Minibinder variants against a fungal thioesterase domain

The target is a thioesterase domain-containing protein from Pezizomycotina.

Target sequence: MRRNSPIYEFLLSDILLVSASKGVVTARLPVKLCHLNSKGTLHGTVSACLTDWAGGLAIATHGREKTGVSTDIHTTFLSTAKEGDVLEIEGRTDKVGGTLAFTSVEIRKVGEDGASGVVAMGSHTKYVKQ

Starting binder: SLVEKAKEYFTEERVEKMIKALNQYLIKLRKSGIHSSKLKNAIIDFIISYWAYRNALEEEGDDEKLMEKRVKQMLDALDDVFEAIEEVANQ

Folding the sequences together gives this model.
């Protein structure tokens, strides 16, 4: 099965899919040196990559043979994370139509509850017409 | 039938235990310096195919062709998991 994106392999090699249900996936990623910007905090491209990745997986739980192609990926950066933090990523389908699927992604630090623990939020729209 | 056998074996409780065991094995391998993207990706594919199977069973369970396809996809993903484990074990 072809899932060997070099970008996913570089950034998400330590990702673990913890659970899934219809339209919802939950994963965890430990923050390592390769995820950090020059200031030692989580690089925004990691959060964008997770928005892309988790949205696609959430769509896949609906049984589509192909997850389609992205039309829009948006990530809002809300707080930082540092080496040694564990990120929890929740991706969910908000709507799966015949042509377009809409997903939301939330990224937070494990062990920090409430709004202060939210690292990023994203949306990811895919063209899924088969 | 293949679908009836899948219903009996792939219960939610059993699959949750399988996922936990596989992820724990990945973590153990990683602590030992062994990193297998193939195994990680195969485990993800199995989890996703299981939920695709569950969703089809719930919404389109009477469609025999679809259900057989979903079961075969899930079993193929599980075979990939075993293949990746064998590759790691043969190092």

All structures and outcomes here are computed rather than measured, each effect being judged from a model of the interface.

Variant 1. I48E+A52Y alters the binder's third helix, where Ile48 rests on the target's Leu17, Leu57 and Ala60, and Ala52 grazes its Ala60, Thr61 and Gly63. The pair comes out far behind the starting design, the initial baseline, in the prediction. No reliable pose emerges. A charge buried among nonpolar groups or a ring crowding the surface could be responsible.

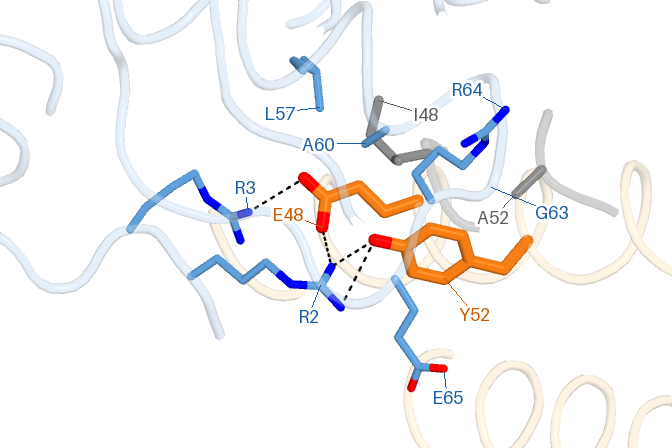
I48E+A52Y near the target's Leu57, Ala60 and Gly63, with old side chains gray, new ones orange and target residues blue. Only one of the repeated predictions is pictured each time, with dashes for its possible hydrogen bonds; the text goes by what most predictions agree on, which may be fewer bonds.

Variant 2. I47T+E68L replaces Ile47, which lies against the target's Leu17, and Glu68, which has no lasting partner. The prediction is essentially unchanged. Thr47 still reaches the leucine, probably through its methyl group, and Leu68 stays out of the interface.

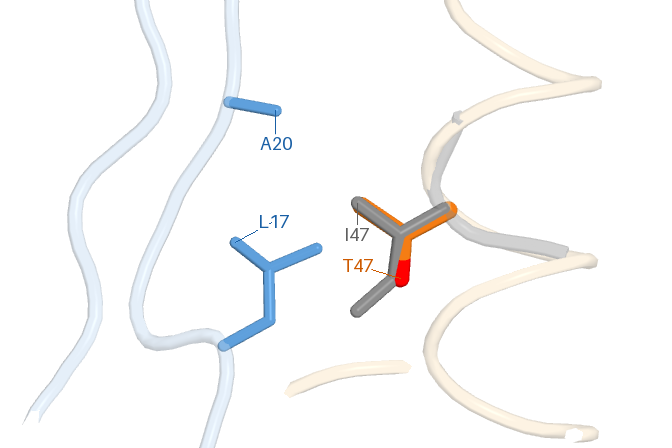
I47T with the target's Leu17 and Ala20.

Variant 3. In I27L+N55K, the outgoing Ile27 touches the target's Leu16, while Asn55 meets its Lys22 and hydrogen-bonds to its Thr61 backbone. The variant draws level with the baseline. Leu27 preserves the nonpolar contact, and Lys55 lies along the target's Lys22 and His62, perhaps flexible enough to keep the like charges apart.

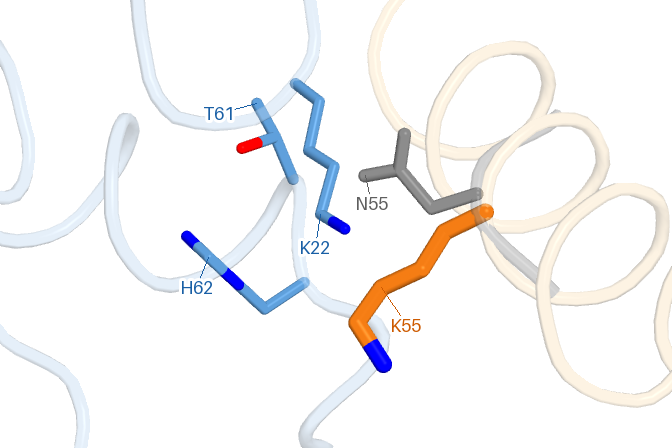
N55K with the target's Lys22, Thr61 and His62.

Variant 4. K40Y+I48F changes Lys40, which hydrogen-bonds to the target's Leu12 backbone and touches its Ile15, along with Ile48 on the target's Leu17, Leu57 and Ala60. These swaps are expected to hurt severely. The model cannot place the binder with confidence. Position 48 may need isoleucine's shape as well as its hydrophobicity, although losing the lysine could also explain the result.

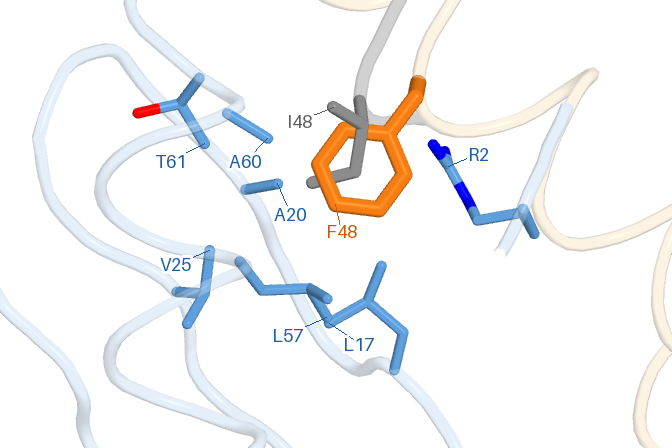
I48F among the target's Leu17, Val25, Leu57 and Ala60.

Variant 5. I19V+N55Q shortens Ile19, which skims the target's Leu17 and Val18, and lengthens Asn55, the partner of its Lys22 and Thr61. Little changes in the prediction. Val19 remains marginal, and Gln55 exchanges the backbone hydrogen bond for contact with the target's His62, suggesting that this bond is dispensable.

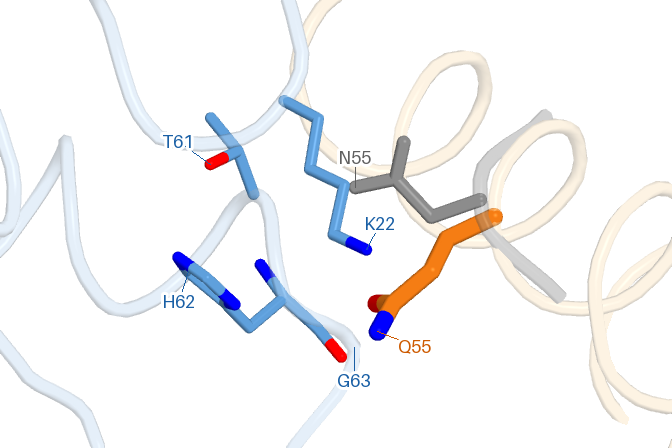
N55Q with the target's Lys22, Thr61 and His62.

Variant 6. I27M+R70Y replaces Ile27, on the target's Leu16, and Arg70, which touches its Gly63 and hydrogen-bonds to the backbone there. The expected effect is negligible. Met27 and Tyr70 reproduce these contacts, so the arginine's charge appears unnecessary.

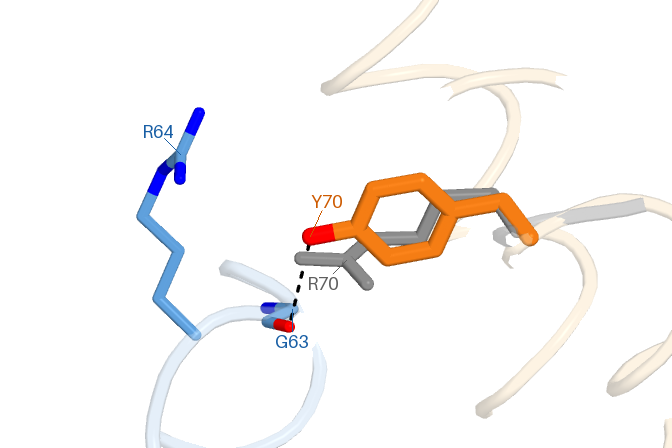
R70Y beside the target's Gly63 and Arg64.

Variant 7. I44N+D45N involves Ile44, which spans the target's Leu17 and Leu57, and Asp45, which forms a salt bridge with its Arg3. The prediction puts this variant far behind. Asn44 loses the target's Leu57, and Asn45 touches its Met1 in place of the arginine. The amides probably weaken both hydrophobic packing and charge pairing, in unknown shares.

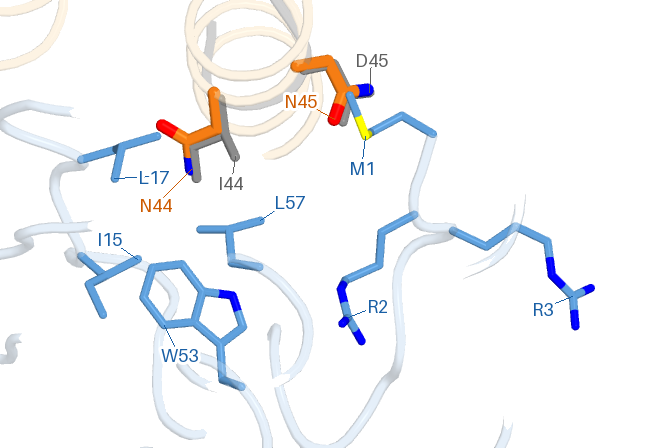
I44N+D45N with the target's Met1, Arg3, Leu17 and Leu57.

Variant 8. I27M+W51F alters Ile27, next to the target's Leu16, and Trp51, which covers its Ala20, Ser21 and Thr61 and hydrogen-bonds to the Ala20 backbone. The result is a predicted tie. Met27 keeps its partner, while Phe51 retains only the packing on the target's Ala20 and Ser21. The indole hydrogen bond seems to contribute little.

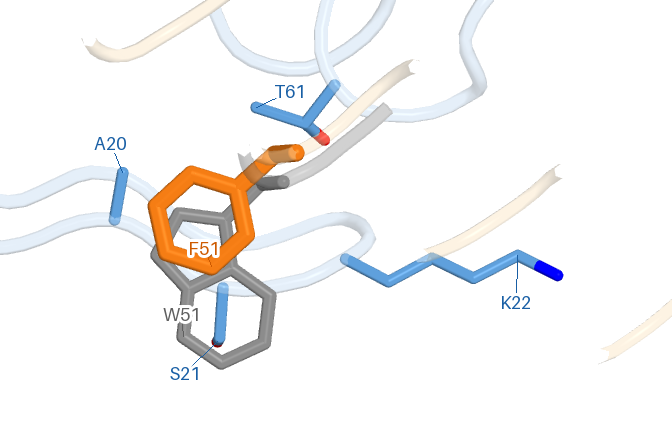
W51F with the target's Ala20, Ser21 and Thr61.

Variant 9. N23Q+K40I replaces two residues that hydrogen-bond to target backbone, Asn23 at the target's Leu17 and Lys40 at its Leu12. This combination is expected to hurt. Gln23 keeps its bond, whereas Ile40 has no side-chain donor and only brushes the target's Ser13 and Ile15. That loss is a plausible cause, but the binder's Leu26 and Ile27 also leave the target's Leu16.

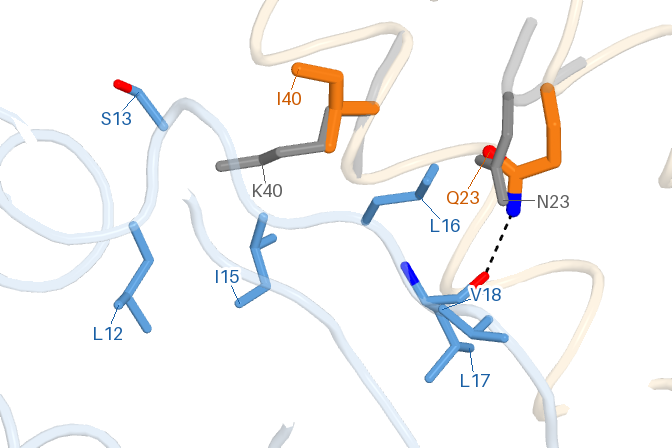
N23Q+K40I along the target's Leu12, Ile15, Leu16 and Leu17.

Variant 10. I19M+H35E changes two peripheral residues: Ile19, just reaching the target's Leu17 and Val18, and the loop residue His35, just reaching its Asp14. The variant comes out ahead in the prediction and becomes the baseline. Met19 settles against the target's Val18 and Ser19, while Glu35 brings a like charge near its Asp14. The methionine's added reach may outweigh that repulsion, though neither swap is tested alone.

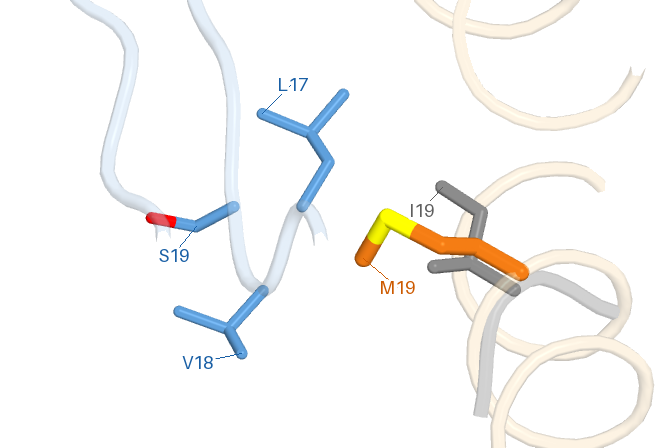
I19M with the target's Leu17, Val18 and Ser19.

Variant 11. E35R+N55D replaces Glu35, near the target's Asp14, and Asn55, now hydrogen-bonded to its Lys22. The pair is expected to help and is carried forward. Arg35 forms a salt bridge with the target's Asp14, despite the target's Lys32 nearby, and Asp55 forms another with its Lys22. Matching charges at both sites is the likely benefit.

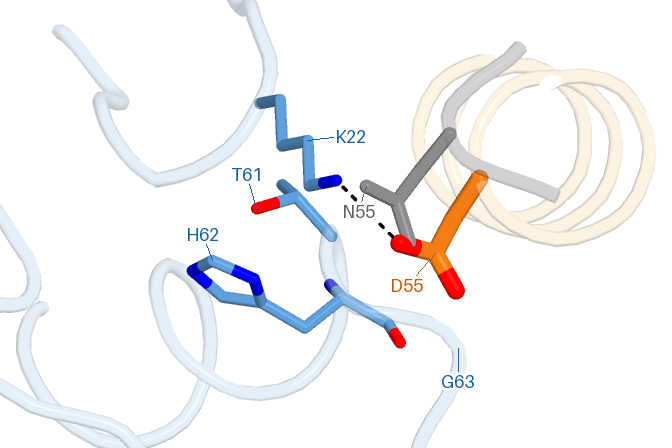
N55D with the target's Lys22, Thr61 and His62.

Variant 12. R35H+W51A removes Arg35, paired with the target's Asp14, and Trp51, spread over its Ala20, Ser21, Lys22 and Thr61. The prediction hardly moves, and the baseline stands. Ala51 keeps most of the packing partners, and although His35 makes only faint contact, the binder's Arg30 takes up the salt bridge. Either this compensation suffices or the swaps offset each other.

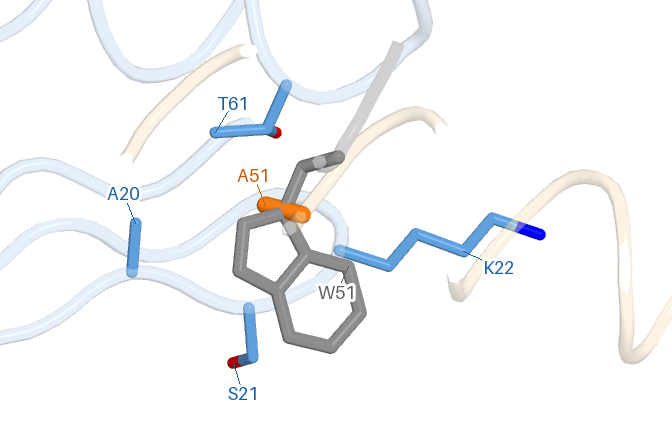
W51A with the target's Ala20, Ser21, Lys22 and Thr61.

Variant 13. I47T+A52V alters Ile47, against the target's Leu17, and Ala52, at the fringe of its Ala60, Thr61 and Gly63. It falls behind in the prediction. Thr47 holds its contact and Val52 meets the target's Thr61 and Gly63, but the binder's Met19 loses its packing. Since I47T was tolerated earlier, valine may fit poorly beside the bulky Trp51, though the contacts do not establish this.

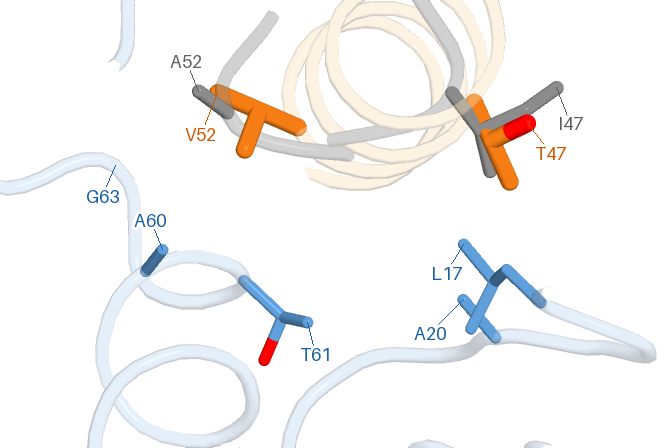
I47T+A52V with the target's Leu17, Thr61 and Gly63.

Variant 14. I27V+K69M trims Ile27, on the target's Leu16, and replaces Lys69, salt-bridged to its Glu65. No appreciable effect is expected. Val27 maintains the packing and Met69 scarcely reaches the glutamate. The lost ion pair is probably worth little, as is common where water competes for charges.

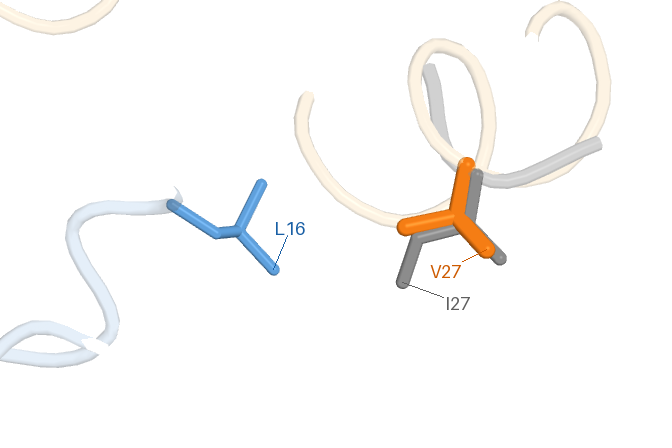
I27V against the target's Leu16.

Variant 15. W51A+A52V changes adjacent residues, Trp51 over the target's Ala20, Ser21, Lys22 and Thr61, and Ala52 in light contact with its Ala60, Thr61 and Gly63. The pair comes out ahead in the prediction, giving a new baseline. Ala51 sits on the target's Ala20 and Ser21, and Val52 on its Thr61 and Gly63. The binder's Arg30 and Asp45 gain salt bridges, while Met19 loses its packing. Neither swap brought a gain with its earlier partner, so removing the ring may let the helix seat the valine.

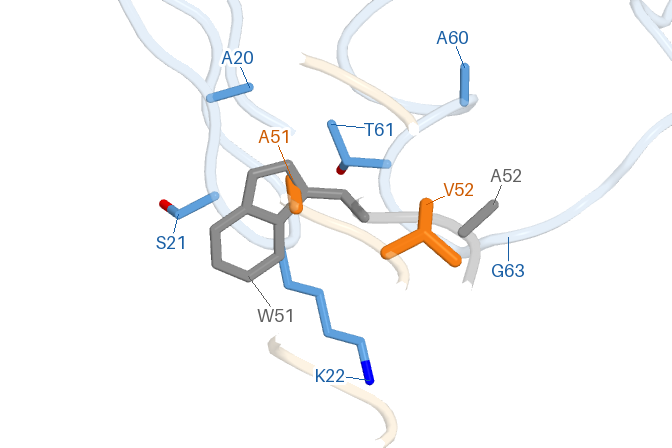
W51A+A52V with the target's Ala20, Ser21, Thr61 and Gly63.

Variant 16. K7A+D55N replaces Lys7, which has no regular target contact, and Asp55, paired with the target's Lys22. The variant finishes about even with the baseline. Ala7 remains uninvolved and Asn55 still touches the lysine, while the binder's Glu59 assumes the salt bridge, which may mask the missing charge.

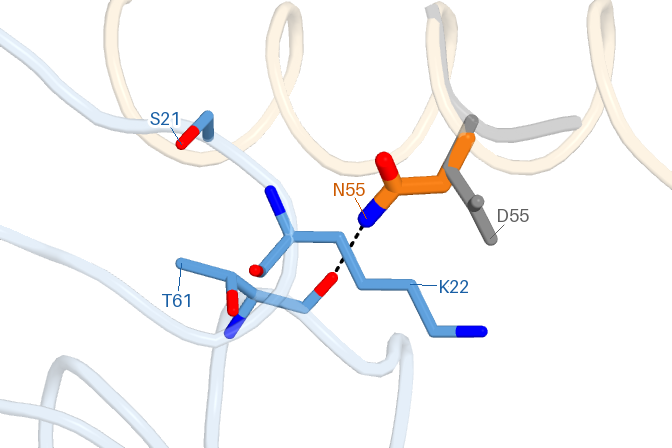
D55N with the target's Ser21, Lys22 and Thr61.

Variant 17. L26E+Q73L changes Leu26, which leans on the target's Leu16, and Gln73, which lacks a steady partner. The swaps are expected to hurt. Glu26 nearly loses the leucine, Leu73 only grazes the target's Glu65, and the binder's Arg30 gives up a hydrogen bond to the target's Ser13 backbone. A carboxylate probably suits the nonpolar contact poorly, although Leu73 may share the cost.

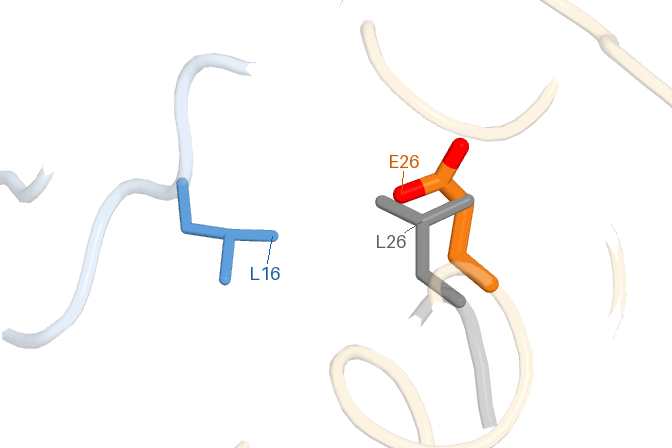
L26E beside the target's Leu16.

The best design overall is variant 15, which carries I19M+H35R+W51A+A52V+N55D. It comes out far ahead of the start in the prediction, with a confidently modelled interface.

Final binder: SLVEKAKEYFTEERVEKMMKALNQYLIKLRKSGIRSSKLKNAIIDFIISYAVYRDALEEEGDDEKLMEKRVKQMLDALDDVFEAIEEVANQ

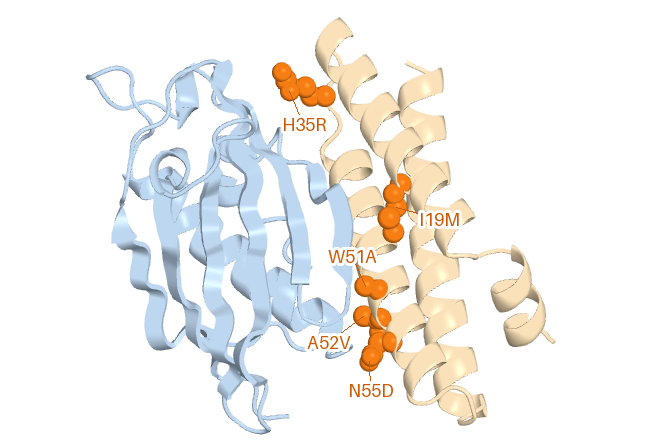
The final complex, with the target pale blue, the binder pale orange and side chains changed from the start as orange spheres.

The predictions favor a hydrophobic center, with binder Ile44 and Ile48 on the target's Leu17 and Leu57. Binder positions 26 and 27 cover its Leu16, and 27 accepts several nonpolar side chains. Binder Asn23 and Lys40 supply hydrogen bonds to target backbone, while Ala51 and Val52 are favored together over the target's Ala20, Ser21, Thr61 and Gly63.

Around this center, the models favor complementary charges: binder Arg30 and Arg35 for the target's Asp14, Asp45 for its Arg3, and Asp55 for its Lys22. Neighbors can apparently stand in at positions 35 and 55. The changes to avoid, each seen only in paired swaps, are polar residues at binder positions 26, 44 and 48, an aromatic ring at 48, loss of Lys40 or Asp45, and extra bulk at 52 while Trp51 remains.